# Redesigning a nanobody against a Paracoccus enoyl-CoA hydratase

The starting design was a nanobody of 113 residues, modelled against an enoyl-CoA hydratase from Paracoccus, or possibly one domain of it.

Target: MNRTRAGLMIAVLILAACRFPTDPDHTAQSVEGGTLKVGALTPLETTDRTAVERIAAAFDADLRIIENDPHRLFAMLEEGSVQIVAGNIPEDTPFKSSVALTDPIGDLRLSGETKQRVLAVKQGENAFLIRVNRALARSAHE

Starting nanobody: QVQLQESGGGLVQAGGSLRLSCAASGNIDLGYWSGWYRQAPGKEREFVAAINPDGRTSYADSVKGRFTISRDNAKNTVYLQMNSLKPEDTAVYYCASDFWVYWGQGTQVTVSS

Predicted complex (target, then binder):
Amino acid sequence: MNRTRAGLMIAVLILAACRFPTDPDHTAQSVEGGTLKVGALTPLETTDRTAVERIAAAFDADLRIIENDPHRLFAMLEEGSVQIVAGNIPEDTPFKSSVALTDPIGDLRLSGETKQRVLAVKQGENAFLIRVNRALARSAHE
Amino acid sequence: QVQLQESGGGLVQAGGSLRLSCAASGNIDLGYWSGWYRQAPGKEREFVAAINPDGRTSYADSVKGRFTISRDNAKNTVYLQMNSLKPEDTAVYYCASDFWVYWGQGTQVTVSS
């Protein structure tokens, strides 16, 4: 009598374990074949534009650029309204404790200093960040 | 190296006005957003207003209609005109520039009831 109920309990537990998400917002899944929304802090310079175009291509996604001030865009990133914030972000940005930064995509001159240029993604979207960095590593020829 | 100096803080009665200035010095590339944050005692620093070089502005809801941010690129200066001041506007006001990479020392604004 109890063996049949024990078997069902095991099957249910296995299914419940498979429900845990790896990325809280499932960003990679939502962008794949859909729309990549990029928050732009400034009209994108060539290095930033090329990077986000390359990322959108890697996800087979349409690119949508949304311009706003830094306060609004980082709030939109946190709530998931955009997936990437771009536009002259230095790797030492004060937002780096609130976001995940990509690998450097080039140099940035900011107020007479040379810094590393990066993009920002939402913290915890680790599979998305890995895919983004992979797309960026295929630079130039790919 | 960017240096930011705030001025114009002080004590004012409720309903009054103040104008804050933020002067930037050094070899500044003004192609970036600048703005104001404030911090009241025991509270986290909160956004007040921002402006870009093209004059596009953004405001916190709590200050819309009362505060106006402006920019004088020739003087390398950002301003915050604060009208209809309330006791809850009492804070240290900080200027920030270059996507908030550079910050001033802050200026105290105190609004008495």

Residues are numbered sequentially along each chain, not by an antibody scheme. The structures and outcomes here are all computed predictions, and none was measured in a lab.

All three binding loops met the target. In CDR1, W33 lay against target N68, D69 and P70 and hydrogen-bonded to the backbone of L41, while the nanobody's Y32 touched target N88 and L110. In CDR2, S58 bonded to target D69. CDR3, from D98 to Y102, spread over target L41, P70, N88, P90, F95, L110 and S111. From the framework, V2 touched target S111, F47 rested on target H71, and K64 sat near the like charge of target R72.

Each design was built on and compared with the best one so far, called the template.

## S58N

S58 in CDR2, which touched and hydrogen-bonded to target D69, became asparagine. Predicted affinity increased, and this design became the template.

N58 bonded to both target N68 and D69, probably because an amide reaches farther than a hydroxyl and has separate donor and acceptor groups. Elsewhere, nanobody A50 met target D69, nanobody N27 met target S111, and K64 no longer sat close to target R72.

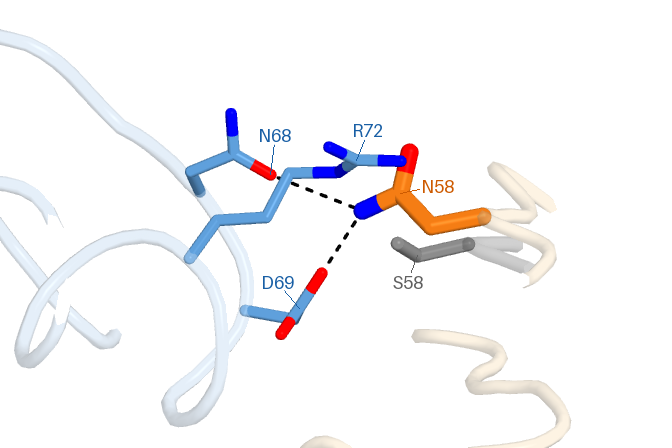
S58N beside target N68, D69 and R72, with the old side chain gray, the new one orange and target residues blue. Here and below, any dashes link polar atoms that lie close in one sampled model; the text goes by what most predictions agree on, which may be fewer bonds.

## W33Y

Tyrosine replaced W33, which covered target N68, D69 and P70 and bonded to the backbones of L41 and N68. The modelled interface deteriorated sharply.

The nanobody could no longer be placed reliably. Tyrosine is aromatic too, but it probably could not reproduce the indole's broad face and hydrogen-bond geometry.

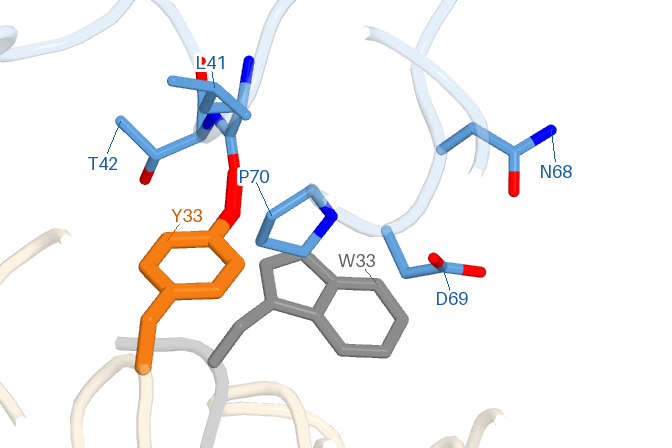
W33Y with target L41, T42, N68, D69 and P70.

## Y59I and W100R

Y59, which grazed target R72, became isoleucine, while W100, which rested on target P70 and F95, became arginine. The predicted effect was negative.

I59 had no stable contact, and R100 kept target F95 but lost P70. The nanobody shifted, giving up the bond from D98 to target S111. Arginine may suit that nonpolar patch poorly, though neither mutation was tested alone.

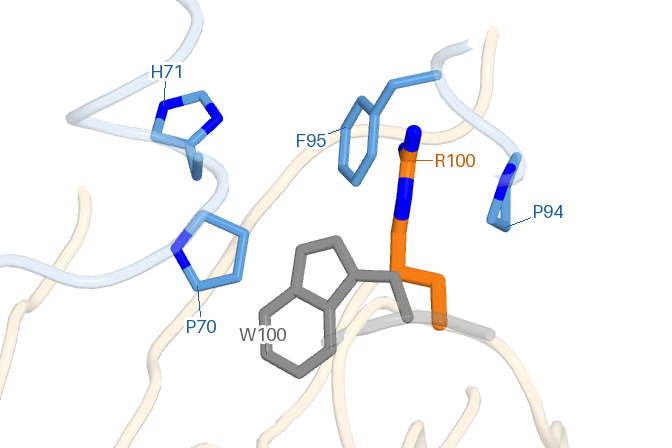
W100R with target P70, H71, P94 and F95.

## Y59L

This design changed only Y59, with its light touch on target R72, to leucine. The mutation was predicted to be tolerated, with no real gain, so the template stayed.

L59 made no lasting contact, suggesting that the tyrosine contributed little. It also hinted that W100R had been the costlier half of the previous pair.

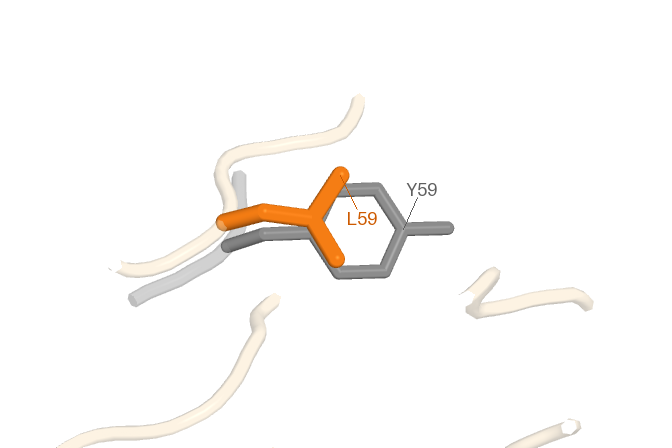
Y59L, with no target residue near enough to draw.

## Y102M

Y102 in CDR3 bonded to the backbone of target L110 and leaned on S111. With methionine in its place, predicted affinity decreased.

M102 only brushed target P94, and in the shifted pose nanobody W33 lost its bond to target L41. Methionine has neither a ring nor a hydroxyl, so an anchor at this edge may have been lost.

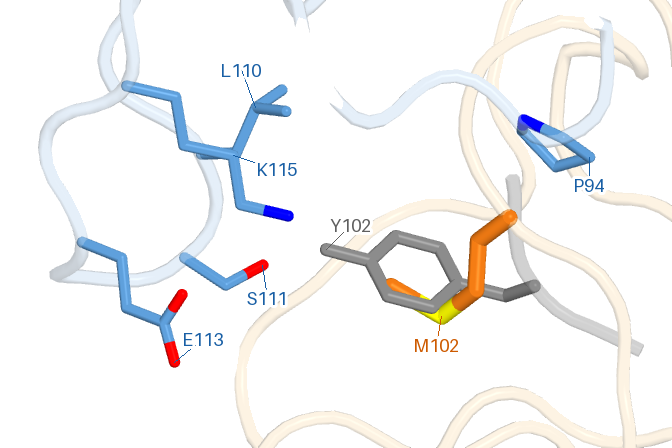
Y102M with target P94, L110, S111, E113 and K115.

## N58R

Arginine replaced N58, the hydrogen-bond partner of target N68 and D69. This was predicted to be severely damaging.

No dependable pose emerged. A positive charge might seem a good match for target D69, but arginine was probably too long for the site, and target R72 nearby may have repelled it.

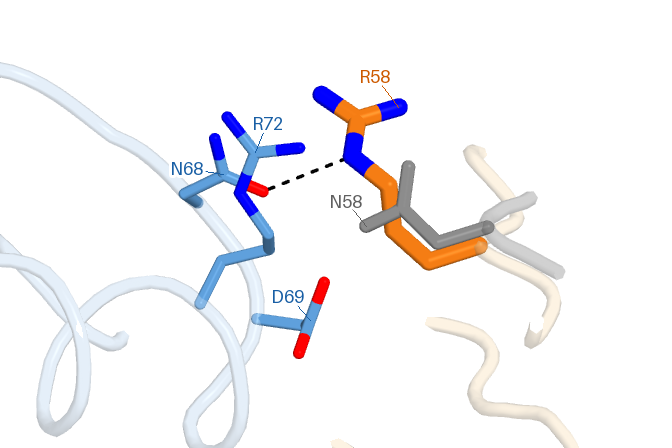
N58R with target N68, D69 and R72.

## A50Q

A50 in CDR2, whose methyl group sat against target D69, became glutamine. Predicted affinity decreased steeply.

The complex had no convincing arrangement from which to read contacts. A likely explanation is that the larger side chain crowded the target segment held by the nanobody's W33 and N58.

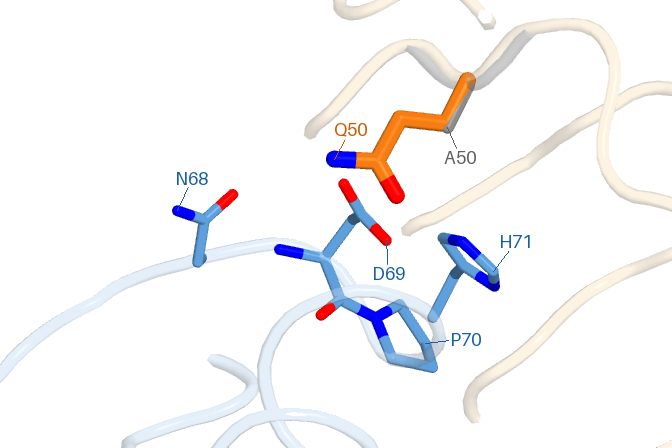
A50Q laid onto the template's pose, with target N68, D69, P70 and H71.

## W33D

Aspartate replaced W33, which bridged the backbone of target L41 and the stretch from N68 to P70. The predicted effect was strongly negative.

The nanobody's placement became uncertain. Aspartate removed the ring and put a negative charge near target D69, and both changes could have hurt.

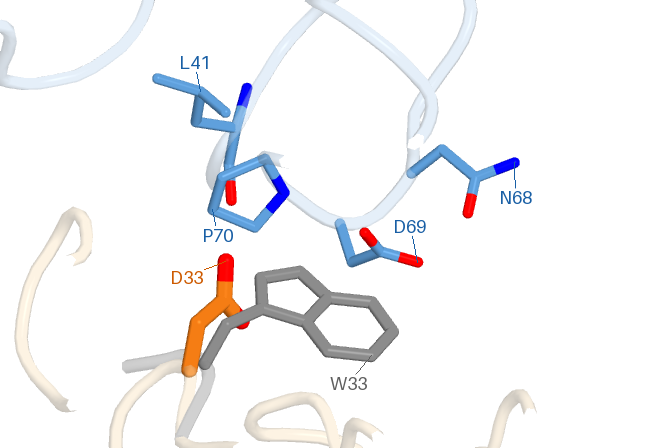
W33D laid onto the template's pose, with target L41, N68, D69 and P70.

## F99W

F99 in CDR3, in contact with target L41, T42, P70 and N88, was enlarged to tryptophan. Predicted affinity was essentially unchanged, and the template kept phenylalanine.

W99 touched target L41 and P70, while nanobody Y32 picked up target T42 and P43. The extra aromatic surface seemed only to redistribute contacts.

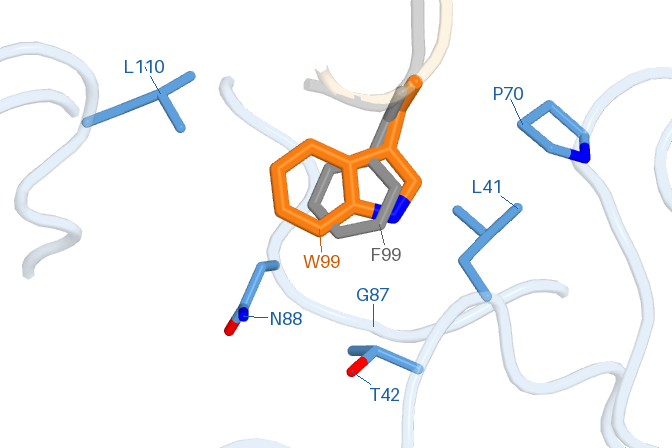
F99W with target L41, T42, P70, G87, N88 and L110.

## D29N

D29 in CDR1, which skimmed target S111, became asparagine. The modelled interface held about level, and the mutation was not carried forward.

N29 had no consistent partner, and nanobody K64 again approached target R72. The charge at this peripheral position apparently mattered little.

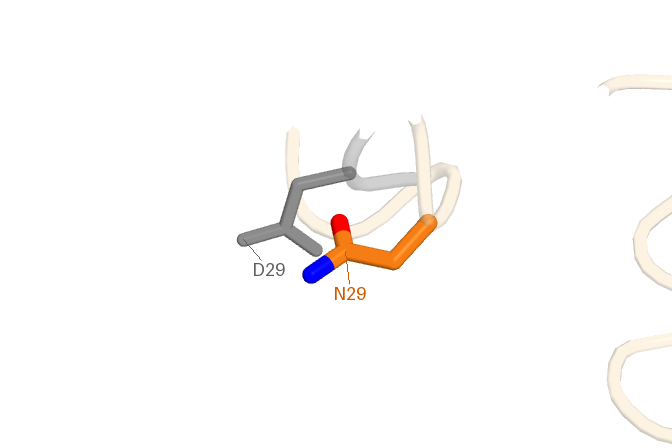
D29N, with no target residue near enough to draw.

## R56W and D98Q

R56 in CDR2, bonded to the backbone of target E67, became tryptophan. D98 in CDR3, which touched target L110 and bonded to S111, became glutamine. The modelled interface improved, and both mutations entered the template.

W56 lay across target E67 and N68, Q98 only grazed target L110 and S111, and nanobody Y32 gained target T42 and P43. The broad tryptophan face is a plausible source of the gain, but the two mutations cannot be separated here.

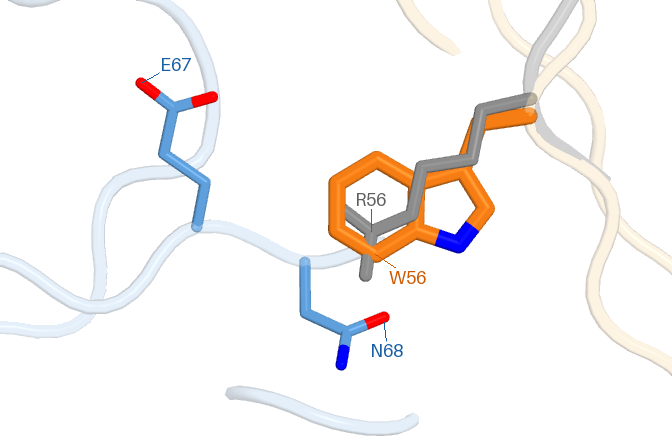
R56W with target E67 and N68.

## W33H and N58H

Histidine replaced both W33, which engaged target L41 and N68 to P70, and N58, which bonded to target N68 and D69 and now touched R72. The pair was predicted to be highly damaging.

No reliable pose was found. Histidine may be too small to stand in for tryptophan and the wrong shape to mimic the amide, and either mismatch could have sufficed.

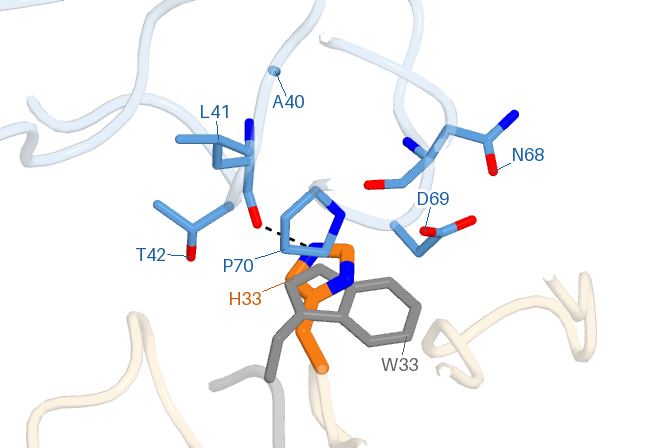
W33H with target A40, L41, T42, N68, D69 and P70.

## V101K

V101 in CDR3, which nestled against target P90, became lysine. The modelled interface deteriorated greatly.

K101 made only glancing contact with target P94, the pose moved, and nanobody W33 lost its bond to target N68. A long, charged chain was probably a poor substitute for a compact hydrophobic contact with proline.

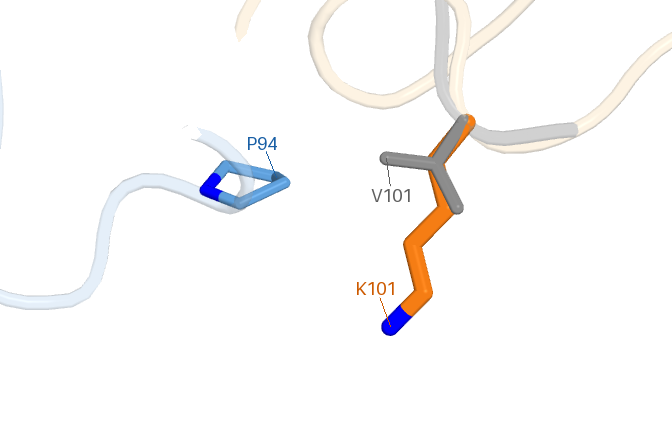
V101K near target P94, with the old binder laid onto the new pose.

## F99E

Glutamate replaced F99, which in this template touched target L41, T42 and P70. Predicted affinity increased substantially, making this the new template.

E99 kept contact with target L41 and T42. Nanobody Q98 and Y102 settled against target L110 and N27 returned to target S111, while N58 and Y59 let go of target R72. No salt bridge appeared for E99, and the contacts do not explain so large a gain. A more flexible side chain may have let CDR3 seat better.

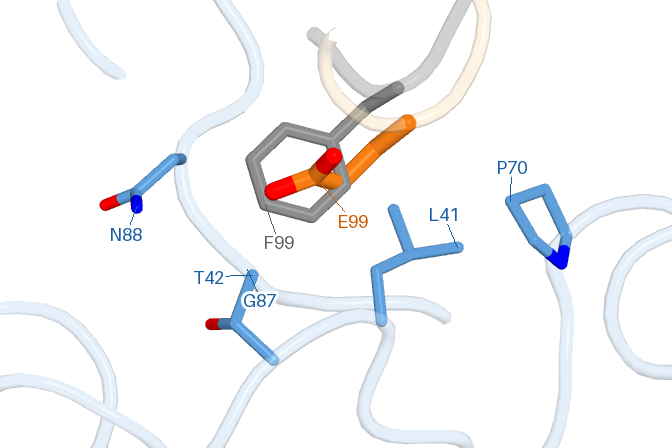
F99E with target L41, T42, P70, G87 and N88.

## W56G and N58S

W56, lying on target E67 and N68, became glycine, and N58, bonded to target N68 and D69, reverted to serine. The predicted effect was heavily negative.

G56 made no sustained contact, and S58 bonded only to target D69. Both positions thus lost target N68. The earlier comparison of serine with asparagine suggests that the reversion contributed, while glycine's share is unknown.

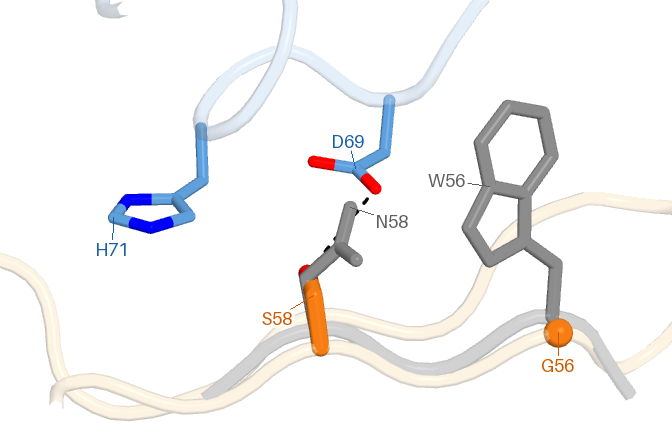
N58S and W56G with target D69 and H71, the old binder laid onto the new pose.

## The final design

The best design carried R56W, S58N, D98Q and F99E. Its interface was confidently modelled, and its predicted affinity was far above that of the start.

Final nanobody: QVQLQESGGGLVQAGGSLRLSCAASGNIDLGYWSGWYRQAPGKEREFVAAINPDGWTNYADSVKGRFTISRDNAKNTVYLQMNSLKPEDTAVYYCASQEWVYWGQGTQVTVSS

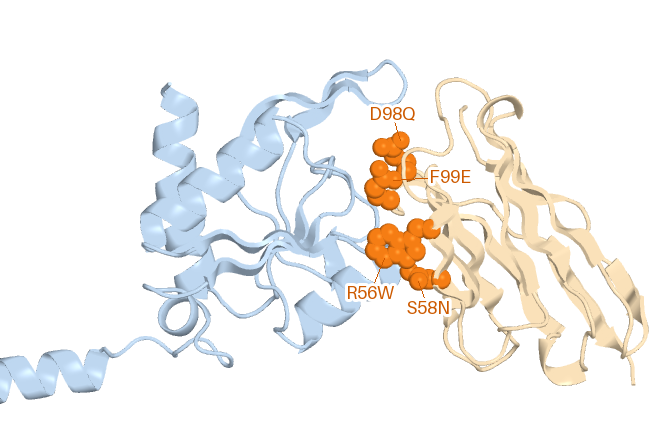
The final complex, with the target pale blue, the nanobody pale orange and side chains that differ from the start as orange spheres.

## What this target wants

The predictions favor a close fit around target E67 to P70. On the nanobody, that means tryptophan at 33 for its broad face and backbone hydrogen bonds, asparagine at 58 to bridge target N68 and D69, and a small residue at 50. Tryptophan at 56 extends this patch, although it was favored only together with glutamine at 98.

In CDR3, they favor compact, hydrophobic V101 on target P90, Y102 beside target L110 and S111, and probably W100 on target P70. Position 99 needs no ring, as glutamate did much better than phenylalanine. Peripheral positions 29 and 59 tolerated the single mutations tried.

The predictions argue against replacing the nanobody's W33, putting long side chains at 50 or 58, placing lysine at 101 or methionine at 102, and trimming 56 and 58 together.